The binder in this study, a nanobody, covers a patch of a bacterial nucleotidyltransferase domain-containing protein where a strand leads into short helical turns joined by a loop. The surface mixes acidic side chains with nonpolar ones and exposed backbone. None of these binders has been made or assayed, so all structures and binding effects are predictions.

Target sequence: MIFGLSPEQQRYIFTKVVRPLRGLGLKVFCYGSRARGTQKPFSDLDLMIEGSPSLENRRTAASIQEELTEGNFPLKVDLVFLDDFAVSYRPGYEKDKREWPEL

Starting binder: EVQLQESGGGLVQAGGSLRLSCAASGRTSSISPMGWFRQAPGKEREFVAEIILTKGGLYYADSVKGRFTISRDNAKNTVYLQMNSLKPEDTAVYYCAAPPKSGPRRLYWGQGTQVTVSS

Modelled complex:
Amino acid sequence: MIFGLSPEQQRYIFTKVVRPLRGLGLKVFCYGSRARGTQKPFSDLDLMIEGSPSLENRRTAASIQEELTEGNFPLKVDLVFLDDFAVSYRPGYEKDKREWPEL
Amino acid sequence: EVQLQESGGGLVQAGGSLRLSCAASGRTSSISPMGWFRQAPGKEREFVAEIILTKGGLYYADSVKGRFTISRDNAKNTVYLQMNSLKPEDTAVYYCAAPPKSGPRRLYWGQGTQVTVSS
């Protein structure tokens, strides 16, 4: 169980979110409670995108976020580019972040 | 949802000063962090300054350090950006930023205020 997710949830996020973003040369990290192992069952899934915040990459991430918001995935998933993250939050993020595994 | 209203932009000559204000409406609780980003035509939005409630919690981009000062009025959930020694390269739309009341840990931006620095 990775980040407190079922195998089906893990596969869904990998296929719909992580793999497309990696295809653009971006890295995807989990942060927040699910990265620390302190999550509740319905805790949000917080994902950080590291890499170029180009217009094309932002459009792809926004499309993925819209699909997640309008779909039936049971958890709220939030995608954030590091460039849009508060500077004061960054030390905690760097301490807690976990790269999304392969598969 | 938090509503952010920027004001104080305008046209100023190089070497001049402007003070931007951003009011966060709708709540009496303190909002932290709050800050400023800017976007020049054809460029990515970039960080300018950020303030948090903790003493000594001031953050500046290297390009503005020593020239810009961020401050806040905690009672009003209002932040200010004092911009001194302005340069043409400071020309941009300046956005106030704050986190939502609840939800994701990312910043939201207001509508922006135009700052134009003429040479």

Residues are numbered sequentially along each chain, without an antibody numbering scheme. At the start, binder P33, F47, E50, I52 and Y59 gather around the target stretch from A86 to Y89, while CDR3 reaches across to target D78, V80 and F85. Each candidate edits the current lead, initially the starting binder, and is compared with it.

## Candidate 1: R105A and L107G

When introduced into this binder, R105A and L107G impair predicted binding. In the lead's CDR3, R105 lies against target F85 and Y89, and L107 against target A86. Alanine and glycine strip away most of that contact surface, which may be why the model finds no reliable placement for the variant.

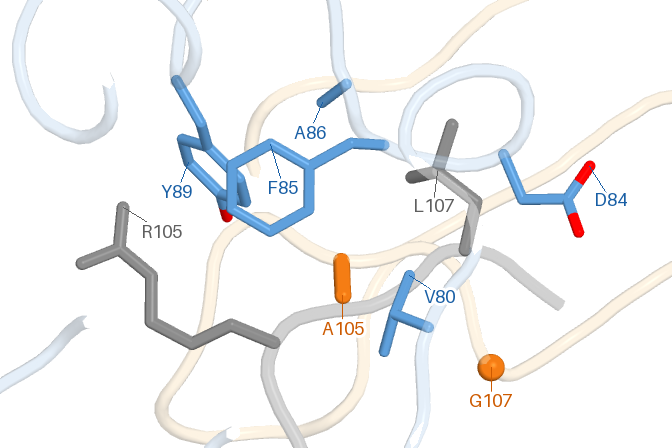
R105A and L107G near target F85, A86 and Y89, with old side chains in gray, new ones in orange and target residues in blue. Throughout, dashed lines are the polar contacts of just the one model drawn; the description keeps to bonds found in a majority of the models.

## Candidate 2: S32K and L107P

Taken as a pair, S32K and L107P appear to disfavor binding in the model. S32, in CDR1, only grazes target Y89, and lysine adds length and charge there. Proline replaces the leucine resting on target A86 and constrains the CDR3 backbone. The variant's position is uncertain, and either edit could be responsible.

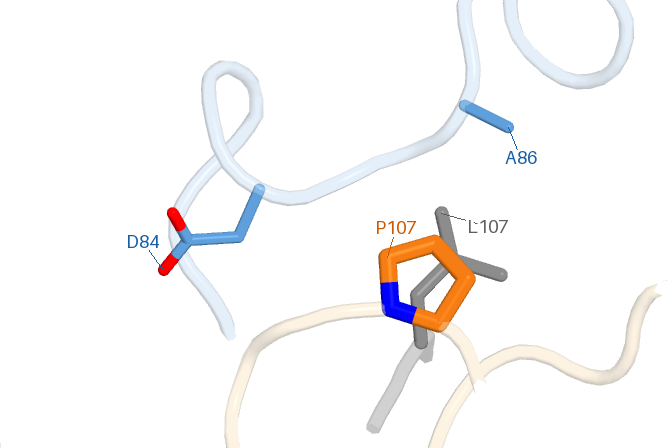
L107P beside target D84 and A86.

## Candidate 3: G103R and R106E

G103R with R106E is a predicted regression from the current lead. Binder G103 has no lasting contact, but R106 forms a salt bridge with target D78, hydrogen-bonds to the backbone of L79 and leans on V80. Glutamate would bring negative charge toward that aspartate, a plausible cost, though no dependable complex emerges to show it.

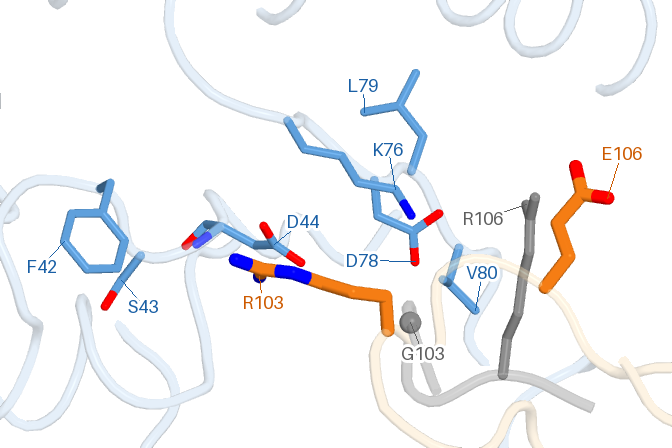
R106E and G103R near target D44, K76, D78, L79 and V80.

## Candidate 4: E50M and L107I

The E50M, L107I variant's engagement with the target is predicted to fade. E50, in CDR2, touches target A86 and V87 and hydrogen-bonds to the backbone of V87 and S88, as well as to the S88 side chain. Methionine cannot reproduce this network, and isoleucine reshapes the binder's contact with A86. The model cannot place the variant with confidence.

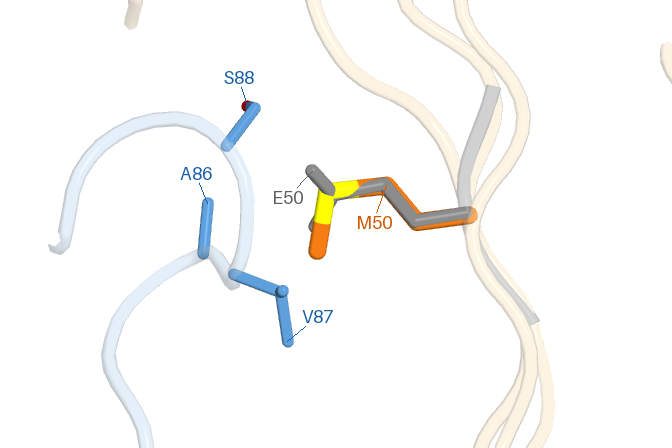
E50M beside target A86, V87 and S88.

## Candidate 5: E50Y and I52W

Predicted affinity after E50Y and I52W is reduced. Binder I52 sits against target S88, next to the hydrogen bonds made by E50. Two large aromatic side chains may crowd this spot while removing the carboxylate, although the binding geometry is too uncertain to tell.

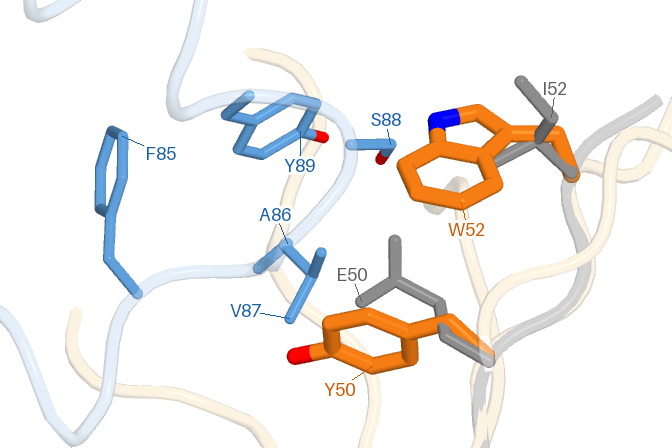
E50Y and I52W along the target stretch from F85 to Y89.

## Candidate 6: E50R and I52G

With E50R and I52G, the binder is expected to hold the target less firmly. Arginine donates hydrogen bonds where glutamate accepts them, a poor match for backbone NH groups, and glycine gives up the contact with target S88. No convincing arrangement is found, so the starting binder remains the lead.

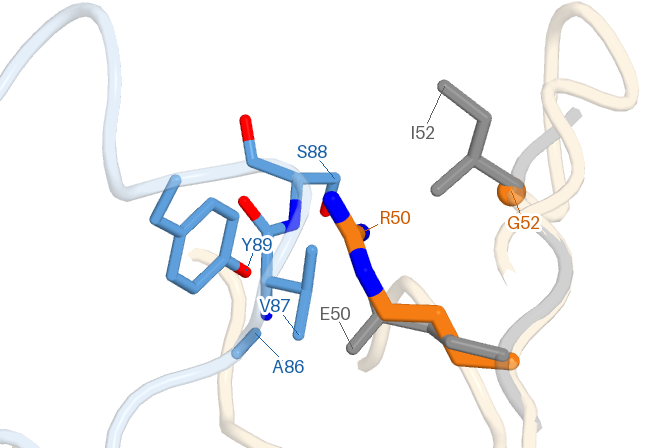
E50R and I52G near target A86, V87, S88 and Y89.

## Candidate 7: R105A and R106F

When introduced together, R105A and R106F improve predicted binding. The binder shifts on the target. A105 now touches target V80, while F106 trades the arginine's contacts with D78, L79 and V80 for packing against D84, F85 and A86, plus a hydrogen bond between its backbone and that of D84.

Binder P104 leaves target D78, takes over the contacts R105 had with F85 and Y89, and forms a backbone hydrogen bond with A86. Binder L107 and W109 lose their contacts with target A86 and D84, respectively. The new backbone pairing and nonpolar packing seem to outweigh the lost salt bridge. R105A also appeared in candidate 1, so its value may depend on its partner. Both edits carry forward.

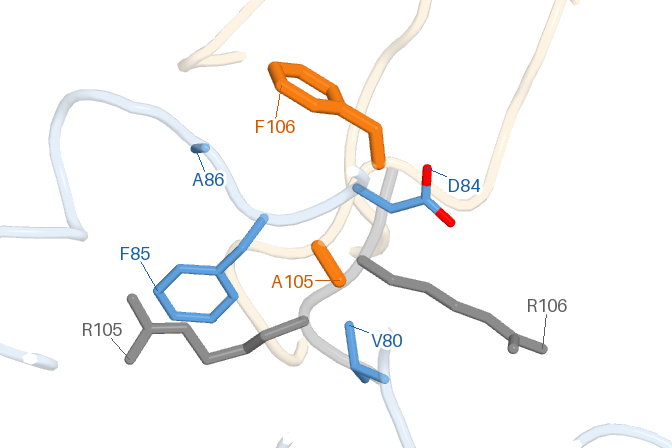
R106F and R105A near target V80, D84, F85 and A86.

## Candidate 8: G103R and P104R

Taken together, G103R and P104R appear to favor binding in the model. Where glycine made no lasting contact, R103 forms a salt bridge with target D78, despite the nearby positive charge of target K76. R104 keeps the proline's contacts with target F85 and Y89 and its backbone bond to A86. Elsewhere, binder A105 gains contact with F85, and framework E44 hydrogen-bonds to target S52 and the backbone of S54.

Giving D78 a partner again is a plausible source of the gain, though neither edit is isolated. G103R fared differently in candidate 3, with another partner and before the binder shifted. Both arginines join the lead.

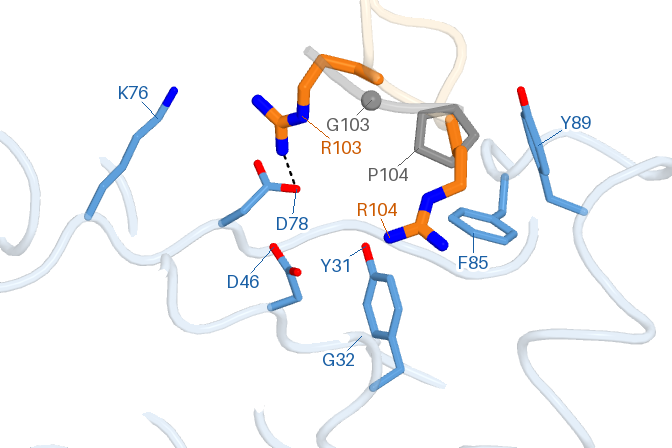
P104R and G103R near target D46, K76, D78, F85 and Y89.

## Candidate 9: G57I and P100L

G57I with P100L is a large predicted regression from the current lead. Neither G57 in CDR2 nor P100 in CDR3 touches the target consistently, yet the variant has no trustworthy placement. Contacts do not explain this. Glycine and proline often set loop shape, so the effect may be indirect.

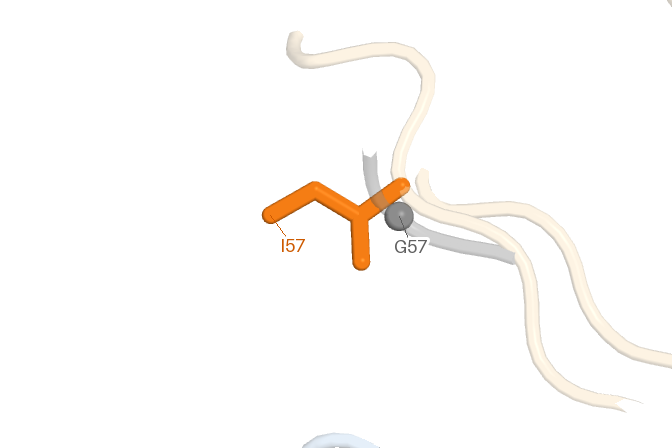
G57I, with no target residue close enough to draw.

## Candidate 10: G57I and S102G

The G57I, S102G variant's engagement with the target likely fades, according to the model. Both binder positions lack stable target contacts before and after, leaving no direct explanation. The loss is smaller than in candidate 9, which shares G57I, hinting that P100L is the more disruptive partner.

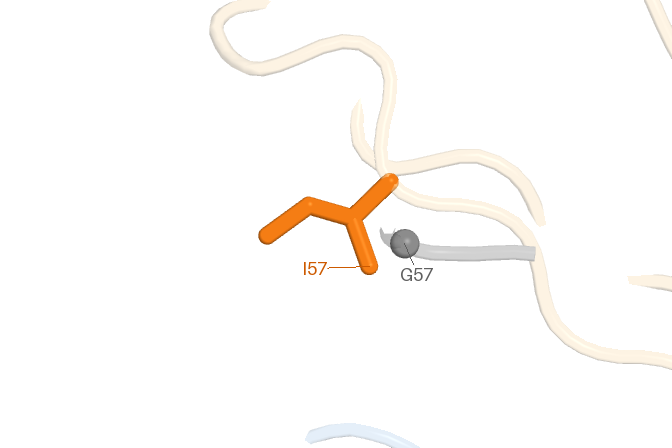
G57I in the binder, with no target residue within drawing range.

## Candidate 11: E50F and R104F

Predicted affinity after E50F and R104F is sharply reduced. Phenylalanine at binder position 50 cannot make the glutamate's hydrogen bonds to target V87 and S88. At 104, a rigid ring replaces a flexible chain lying against target F85 and Y89, and may fit poorly. The model settles on no clear complex.

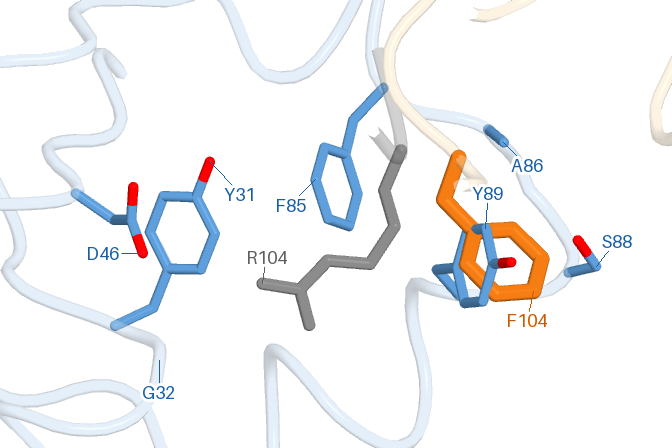
R104F among target Y31, F85, A86, S88 and Y89.

## Candidate 12: E50W and R103F

With E50W and R103F, the binder is expected to hold the target far less firmly. The edits remove two charged anchors at once: the E50 carboxylate at target V87 and S88, and the R103 salt bridge to target D78. Added hydrophobic bulk apparently replaces neither, and the binder's placement becomes unreliable.

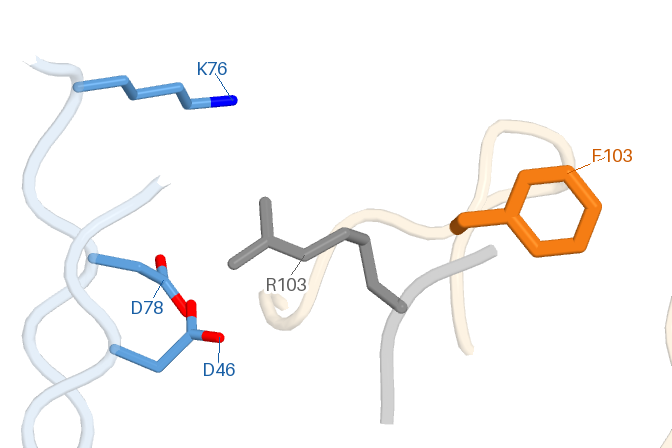
R103F near target D46, K76 and D78.

## Candidate 13: E50S and I52Y

When introduced into the lead, E50S and I52Y severely impair predicted binding. Serine can hydrogen-bond but is probably too short to reach the glutamate's partners, and tyrosine adds bulk beside target S88. With no well-defined complex, the two effects cannot be separated.

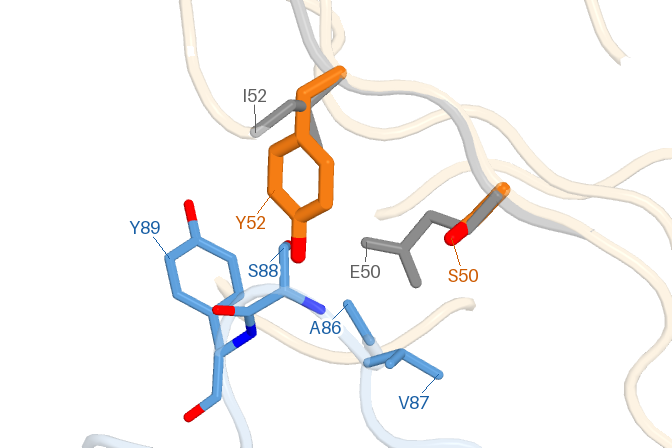
E50S and I52Y beside target A86, V87, S88 and Y89.

## Candidate 14: E50Q and F106S

Taken as a pair, E50Q and F106S appear to disfavor binding strongly in the model. Glutamine keeps the reach of E50 but loses its charge and one accepting oxygen. Serine could in principle keep the backbone bond to target D84, but lacks the ring that rests on A86. The variant cannot be positioned reliably, and the second edit leaves open whether glutamine alone would be tolerated.

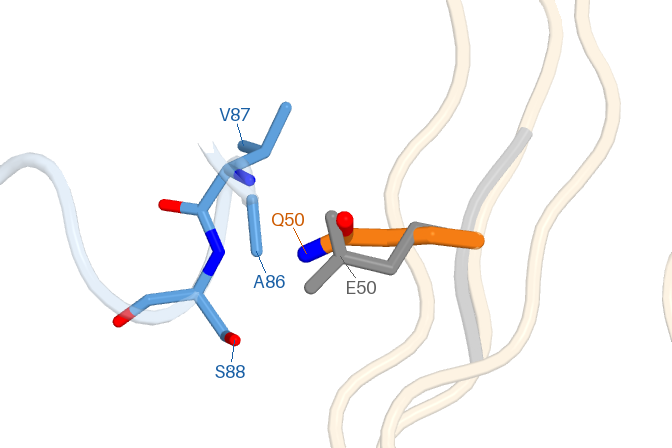
E50Q near target A86, V87 and S88.

## Candidate 15: R104Y and F106I

R104Y with F106I is a steep predicted regression from the current lead. These binder residues make the backbone bonds to target A86 and D84, respectively. A ring at 104 and a branched side chain at 106 may disturb the fit that supports this pairing, though the model offers no dependable geometry to check.

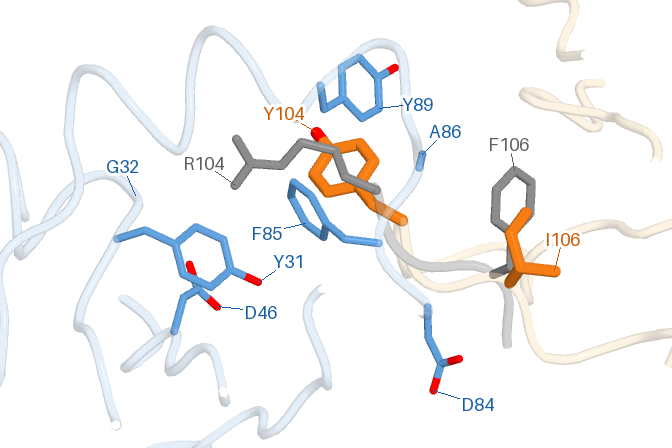
R104Y and F106I near target D84, F85, A86 and Y89.

## Candidate 16: S30L and L107G

The S30L, L107G variant's engagement with the target is predicted to intensify. Neither position, in CDR1 and CDR3 respectively, has a lasting target contact before or after. The changes appear elsewhere: binder R103 adds salt bridges to target D44 and D46, while binder E44 loses its hydrogen bonds to target S52 and S54.

Glycine may let CDR3 settle closer to the aspartates, but S30L could also contribute. Unlike in candidate 1, L107 has no contact with target A86 left to lose. Both edits are kept.

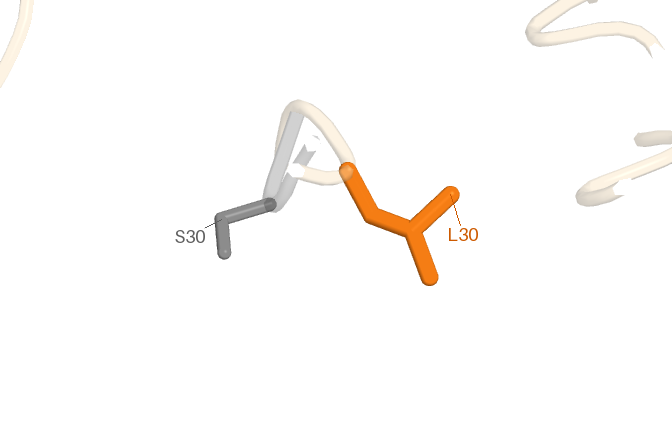
S30L, with no target residue near enough to be shown.

## What this target wants

The best design overall is candidate 16, carrying S30L, G103R, P104R, R105A, R106F and L107G. It is predicted to bind far better than the starting binder, with a confidently modelled interface.

Final binder: EVQLQESGGGLVQAGGSLRLSCAASGRTSLISPMGWFRQAPGKEREFVAEIILTKGGLYYADSVKGRFTISRDNAKNTVYLQMNSLKPEDTAVYYCAAPPKSRRAFGYWGQGTQVTVSS

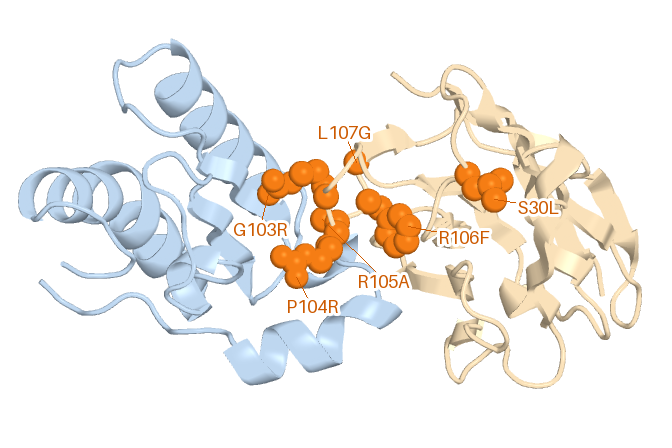
The whole final complex, with the target in pale blue, the binder in pale orange and side chains that differ from the start as orange spheres.

The predictions favor glutamate at binder position 50, hydrogen-bonding to target V87 and S88. Every candidate that replaces it does worse, although each also carries a second edit. Around it, binder P33, F47, I52 and Y59 provide nonpolar packing along target A86 to Y89. In the framework, E44 rests on target P53 and S54, and R45 forms a salt bridge with target D84 despite nearby target R58.

In CDR3, the predictions favor arginine at 103, facing the acidic cluster of target D44, D46 and D78. Position 104 needs to lie against target F85 and Y89 while bonding to the A86 backbone, which proline and arginine both manage, the latter despite nearby target R36. A small alanine at 105 fits against target V80 and F85, and phenylalanine at 106 covers A86 while its backbone pairs with D84.

The modelled results argue against losing the charges at binder positions 50 and 103, placing aromatic rings at 52 or 104, or shrinking F106. They also favor caution with loop residues such as P100, which may shape the interface without touching the target.